Engineer: The target is a rhodanese-like domain protein from Roseovarius: MRISKTIGTLLIPILMAGPATAEPLFDPVTGLRIAAYRAPVPEKVPGGETVGTSEVVALAKKGALLVDVRAAPGHRIDDDGRWIVAERHETLADAVWLPETGHGRLSPAMAAYLRRSLARCTGGNTDHPIVIFCRNDCWMSWNAVQHAAGMGYTRIYWYPGGVDEWQDMAHPTTEARPLAVSASTCS

The starting design is a 90-residue minibinder: SLAALEEKLKKTEKLTIENRKFLTEVFQKMLEELQAQIDAAKAAGKGAPALLKQLQQKYAKTVTSFPSNMREINAELAEVQEEVREARAQ

Here is the predicted structure of the unmutated complex.
Amino acid sequence: MRISKTIGTLLIPILMAGPATAEPLFDPVTGLRIAAYRAPVPEKVPGGETVGTSEVVALAKKGALLVDVRAAPGHRIDDDGRWIVAERHETLADAVWLPETGHGRLSPAMAAYLRRSLARCTGGNTDHPIVIFCRNDCWMSWNAVQHAAGMGYTRIYWYPGGVDEWQDMAHPTTEARPLAVSASTCS
Amino acid sequence: SLAALEEKLKKTEKLTIENRKFLTEVFQKMLEELQAQIDAAKAAGKGAPALLKQLQQKYAKTVTSFPSNMREINAELAEVQEEVREARAQ
């Protein structure tokens, strides 16, 4: 039955849109993105200020917290709270990677992970500047800005160009390492 | 204390086994899915050479990432083993 596996779980005349095309793009209560996370993103984000690469460079020099919210599909969180991820990726130097925290609907565990991680990395200072990003055209960073704003952070910058734009402009990257769920510090 | 480190070793050994099994299973699923997509692109014929190249590059990247991820898991165990060995030598 190669055809059904190859065309993927999608084929059932089918040609037609599967269930995914019938699902809403946004949560009707919160307005957060819940589908098609790699579709083109808007220019603005509620609760944050949109910034480009030169502004991120300046913010980083001033000690802004750089947060990569790129998903980790096929992950495991082990009993020590460490992320086991199948894919390596590069990110901005000194960025902290908080996987799975950009979904429009966060499980209580992921909401707690995001809350604790931001508190650890800002020293509990909700006025600390935070730059949130993932890839270009990545709605997870758009959601994560709003999650952080809902937690009381007041200086949130959204970098929609993400790692892709950073690399296109020849800025250095490093291997991303996820912050453990159990981490007691920002590293 | 040595007793605390030996308990940590036992836990880390168990976690290492579990994490290696998980990573191997995910890797196998990813390669199977990529292979199916490659086969589909080849079956579609000449109309998809850029897609085929993209999928083949993704497949190669997946293969090369697996040893690095496995080394990190193994290195965590090796670190704890060294701590225990040093403590036992005291």
């Amino acid at each position: 039955m190669r055809i059904s596996k190859t065309i993927g779980t999608l084929l059932i005349p089918i040609l037609m849109a599967g269930p995914a095309t019938a699902e809403p793009l946004f949560d009707p209560v919160t307005g957060l993105r819940i589908a098609a996370y790699r579709a083109p993103v808007p220019e603005k984000v509620p609760g944050g200020e949109t910034v480009g690469t030169s502004e991120v460079v300046a913010l980083a020099k001033k000690g802004a917290l750089l947060v990569d919210v790129r998903a980790a599909p096929g992950h495991r969180i082990d009993d020590d709270g460490r992320w086991i991820v199948a894919e390596r990726h590069e990110t901005l130097a000194d960025a902290v990677w908080l996987p799975e925290t950009g979904h429009g609907r966060l499980s209580p565990a992921m909401a707690a992970y995001l809350r604790r991680s931001l508190a650890r990395c800002t020293g509990g200072n909700t006025d600390h500047p935070i730059v949130i990003f993932c890839r270009n055209d990545c709605w997870m960073s758009w959601n994560a800005v709003q999650h952080a704003a809902g937690m009381g952070y007041t200086r949130i910058y959204w970098y929609p160009g993400g790692v892709d734009e950073w690399q296109d402009m020849a800025h250095p990257t490093t291997e991303a390492r996820p912050l453990a769920v159990s981490a007691s510090t920002c590293s | 204390s040595l007793a605390a480190l030996e308990e940590k070793l036992k836990k880390t050994e168990k976690l290492t086994i579990e994490n290696r099994k998980f990573l191997t299973e995910v890797f196998q699923k990813m390669l199977e899915e990529l292979q199916a997509q490659i086969d589909a692109a080849k079956a579609a014929g000449k109309g998809a050479p850029a897609l085929l190249k993209q999928l083949q590059q993704k497949y190669a990247k997946t293969v090369t990432s697996f040893p690095s991820n496995m080394r990190e898991i193994n290195a965590e165990l090796a670190e704890v083993q060294e701590e225990v060995r040093e403590a036992r030598a005291q």

Where do they meet?

Analyst: The binder's two helices lie against strands and loops spanning target G74 to R88, with target E175 and R177 alongside. The site is rich in charged residues around a nonpolar stretch, I84 to A86. Every structure and binding outcome here is a computed prediction, not a measurement.

Engineer: The first mutant has L23F and S65K. Binder L23 grazes target V85 and A86, and S65 rests against target R88. Does it hold the target more firmly than the start?

Analyst: No, far less firmly, the predictions say. No reliable pose emerges. Lysine may repel target R88, or phenylalanine may crowd the loop.

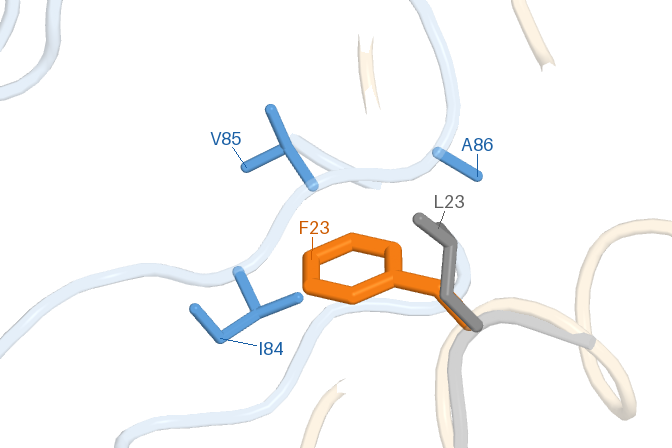
L23F beside target I84, V85 and A86, with the old side chain gray, the new one orange and target residues blue. The close-ups each come from a single predicted structure, whose polar contacts are dashed; the text counts only contacts that most of the models share.

Engineer: Binder N19, on helix 1, hydrogen-bonds to target R76 and D78 and lies against I84, which binder I73 brushes. Are N19D and I73L expected to increase affinity?

Analyst: No, a large decrease is expected, with the binder's placement uncertain. Aspartate lacks the amide's hydrogen-bond donor and probably repels target D78, though I73L may contribute.

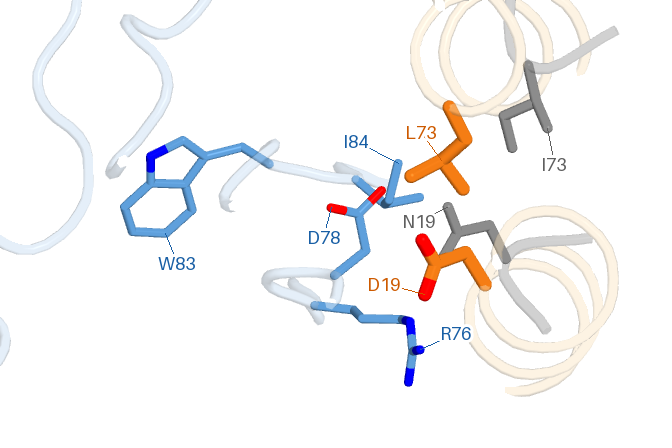
N19D and I73L with target R76, D78 and I84.

Engineer: On helix 2, S68 hydrogen-bonds to target R88, and N69 to the backbone of target V85 and A86. Should S68Y with N69I be avoided?

Analyst: Yes, predicted binding drops sharply. There is no trustworthy pose, but isoleucine's side chain cannot make those backbone bonds, a plausible cost alongside tyrosine's bulk.

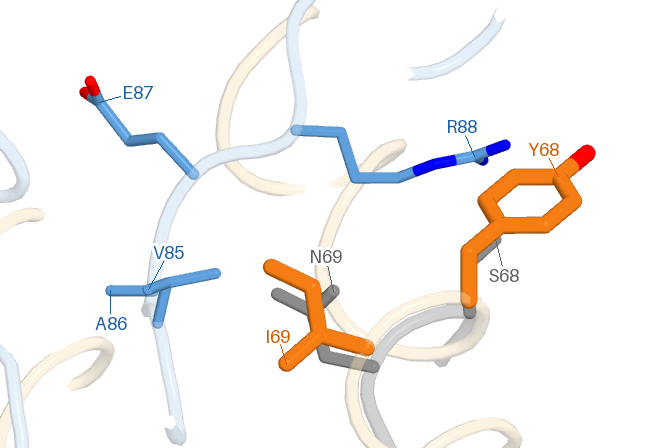
S68Y and N69I with target V85 through R88.

Engineer: Binder V26 lightly touches target G74 and A86. Would binding be better or worse after V26H plus S68W, which again replaces the serine at target R88?

Analyst: Worse, by prediction. The new contacts are unresolved; the two rings may fit poorly against these loops.

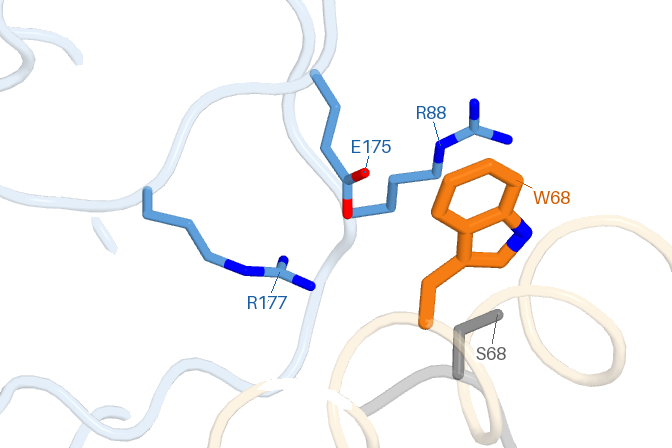
S68W with target R88, E175 and R177.

Engineer: Binder F22 nestles against target G74, H75, R76 and I84. I'm curious whether F22W tightens the hold when N69L also replaces the backbone-binding asparagine.

Analyst: No, the modelled hold is much weaker, without a settled pose. Tryptophan may be too large, and leucine, like isoleucine, lacks the amide for bonding to the backbone.

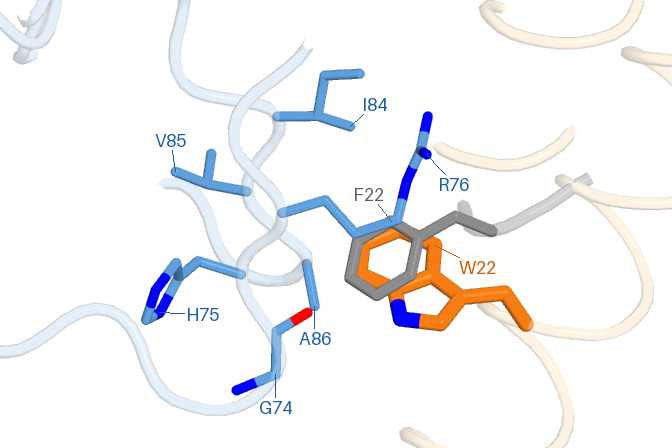
F22W with target G74 to R76 and I84 to A86.

Engineer: On helix 1, K11 forms a salt bridge with target D80, while A36 has no lasting contact. Should we expect higher affinity from K11L and A36G?

Analyst: No, expect much lower affinity. The complex is poorly defined. Leucine cannot pair with a charge and glycine tends to loosen helices, so either could be responsible.

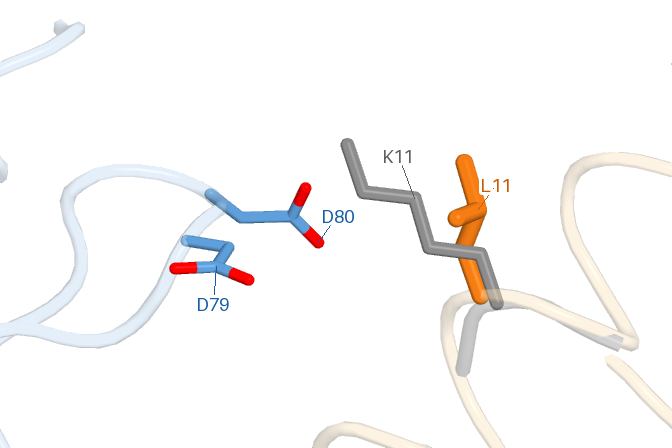
K11L with target D79 and D80.

Engineer: L23F and V26Q change binder residues that skim target G74, V85 and A86 between them. Is this a pair to avoid?

Analyst: Yes, computed binding drops, and no dependable pose appears. Modest nonpolar side chains may suit this spot, although neither position is edited alone.

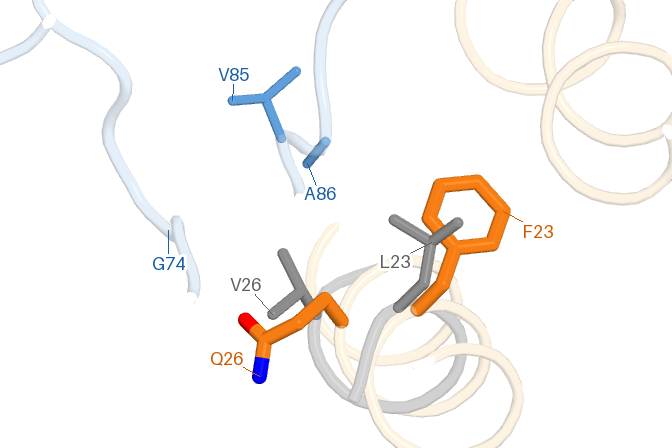
L23F and V26Q with target G74, V85 and A86.

Engineer: Binder L15 leans on target D79 and D80, and T12 has no regular partner. Is binding better or worse with T12I and L15G?

Analyst: Worse, as modelled, with the contacts uncertain. Glycine presumably gives up the packing and makes helix 1 more flexible, though T12I could share the blame.

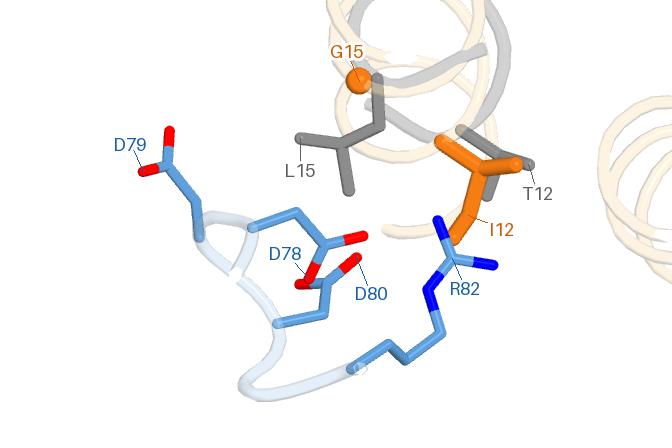
T12I and L15G with target D78, D79, D80 and R82.

Engineer: Binder E76 lies against target R82 in a salt bridge, while E32 makes no steady contact. Do E32D and E76F leave the target more firmly bound?

Analyst: No, far less firmly in the prediction, which cannot place the binder reliably. Losing the charge pair is a likely cause, but aspartate also favors helices less than glutamate does.

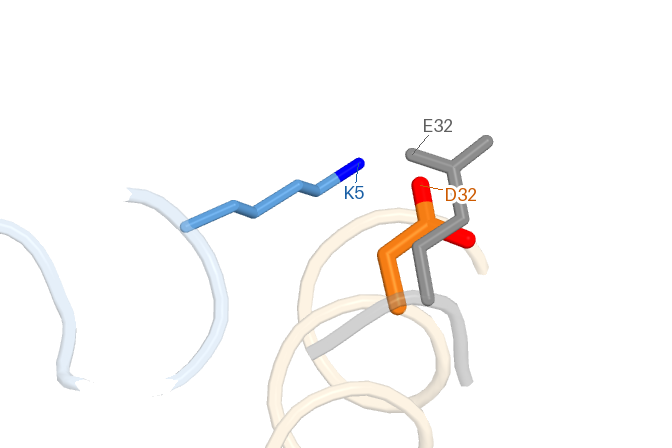
E32D with target K5.

Engineer: N19Q changes the binder's link to target R76 and D78, and I73N its light touch on target I84. Is an affinity increase expected?

Analyst: No, a steep decrease is expected, and the pose is unclear. Glutamine keeps the amide but may overreach its partners, while I73N puts a polar group near a nonpolar one.

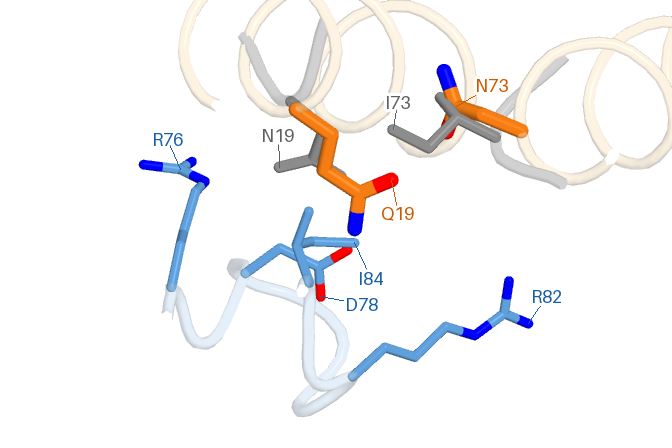
N19Q and I73N with target R76, D78, R82 and I84.

Engineer: S68K alone replaces the serine that touches and hydrogen-bonds to target R88. Should it be avoided?

Analyst: No, it greatly boosts predicted binding, and this mutant becomes the running best. Lysine still lies against target R88 but loses the hydrogen bond, so the contacts don't explain the gain. Its flexible chain may fit more easily than the earlier rings, though those came with other edits.

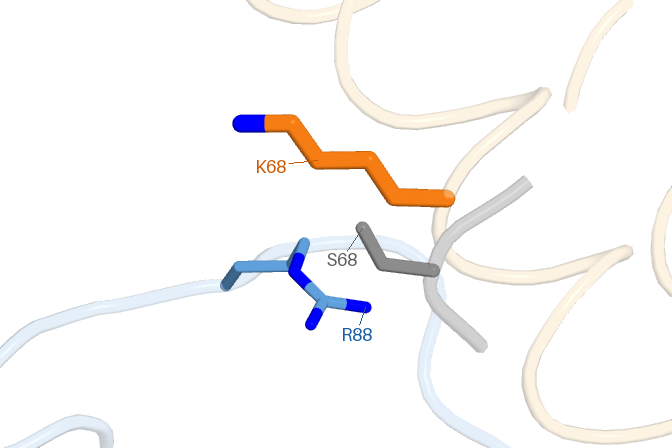
S68K with target R88.

Engineer: With K68 carried forward, would F22I and K29M bind better or worse? Binder F22 covers the patch around target H75 and I84, and K29 has no consistent contact.

Analyst: Much worse, according to the predictions, with no convincing pose. Together with the F22W mutant, this suggests that phenylalanine's size and flat shape matter, although both mutants carry a second edit.

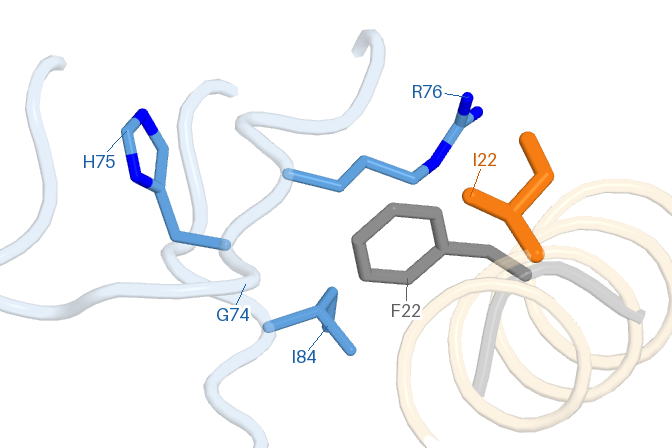
F22I with target G74, H75, R76 and I84.

Engineer: In the running best, E72 forms salt bridges with target R88 and R177, close to the like charge of target E175. Binder E25 has no stable partner. Do E25Q and E72H give a firmer hold?

Analyst: No, the computed hold is far weaker, and the geometry is uncertain. Losing the acid between two arginines probably outweighs any relief from repulsion, though E25Q's share is unknown.

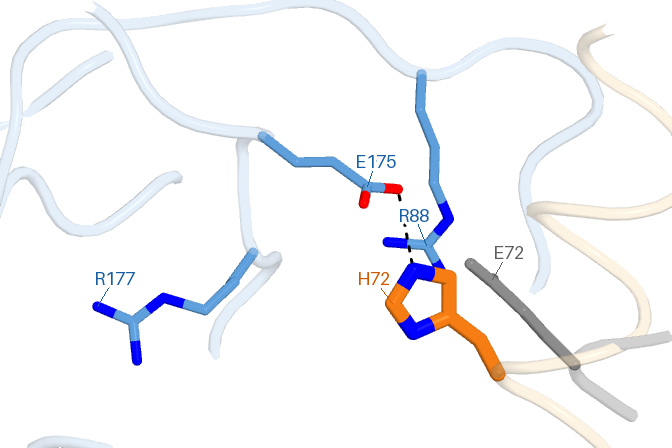
E72H with target R88, E175 and R177.

Engineer: On helix 2, S65 rests on target R88, and F66 makes no sustained contact. Are S65D and F66Y expected to raise affinity?

Analyst: Yes, an increase is expected, and both edits join K68 in the running best. D65 keeps the packing and adds a hydrogen bond to the backbone of target R88, while binder V26 settles against target A86. Y66 still has no steady contact. The new bond may explain the gain, but neither edit is tested separately.

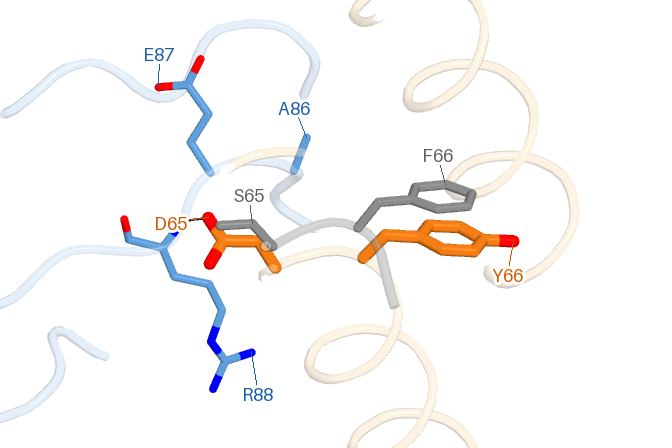
S65D and F66Y with target A86, E87 and R88.

Engineer: Binder L15 now sits against target D80, and M30 against target A86 and E87. Should we steer clear of L15Y with M30R?

Analyst: Not necessarily; predicted binding is about the same, so the running best stands. Y15 spreads across target D78, D79 and D80, while R30 only grazes target P73 and E87. Binder L23 gains packing against target A86, and E18 no longer sits near the like charge of target D79, but N19 loses its bond to target D78. The gains and losses may cancel.

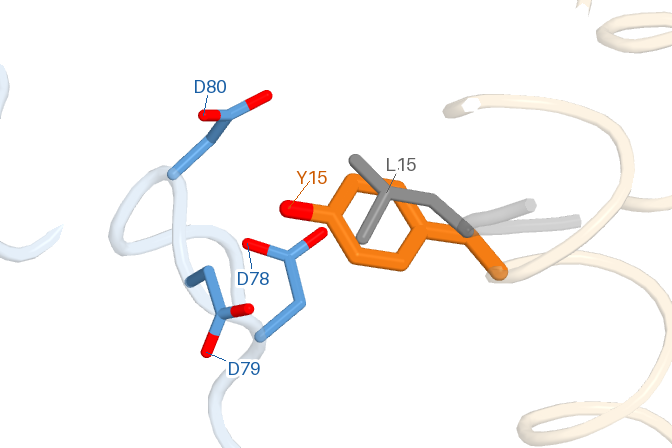
L15Y with target D78, D79 and D80.

Engineer: E76V alone replaces the binder glutamate that pairs with target R82. Better or worse?

Analyst: Far worse, as predicted, with no credible pose. Valine and the earlier phenylalanine both remove the charge, which points to the salt bridge as important.

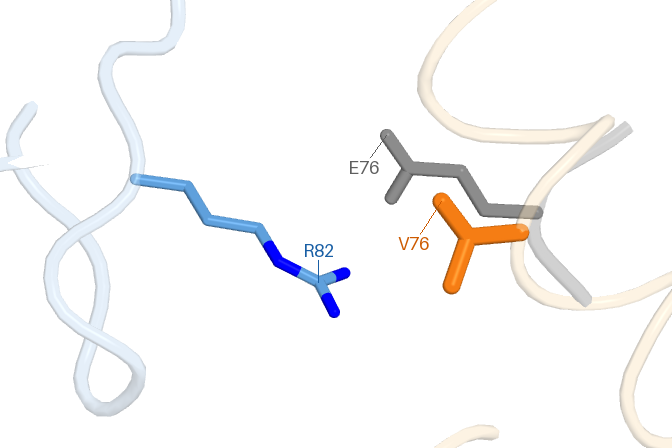
E76V with target R82.

Engineer: Which design is best overall?

Analyst: The mutant carrying S65D, F66Y and S68K, predicted to bind far better than the start: SLAALEEKLKKTEKLTIENRKFLTEVFQKMLEELQAQIDAAKAAGKGAPALLKQLQQKYAKTVTDYPKNMREINAELAEVQEEVREARAQ

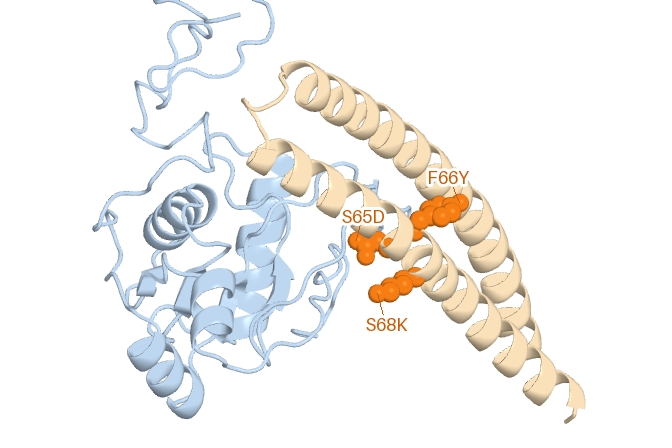
The final complex, with the target pale blue, the binder pale orange, and S65D, F66Y and S68K as orange spheres.

Engineer: What does this target want from a binder?

Analyst: On helix 1, the predictions favor a short amide at N19 for target R76 and D78, and a phenyl ring at F22 against target H75, R76 and I84. Around them, K11 pairs with target D80, E18 pairs with target R76, and L23 and V26 supply modest nonpolar packing. Binder positions 15 and 30 tolerate tyrosine and arginine together.

On helix 2, they favor surrounding target R88 with D65, accompanied by Y66, a flexible K68, and N69, whose amide also holds the backbone of target V85 and A86. Acids suit the target's arginines: E72 for R88 and R177, and E76 for R82.

The clearest evidence is for K68 and E76, since the other edits come in pairs. With that caution, the predictions favor avoiding broken salt bridges, replacements for N19, N69 or F22, extra bulk at binder positions 23 and 26, and glycine within helix 1.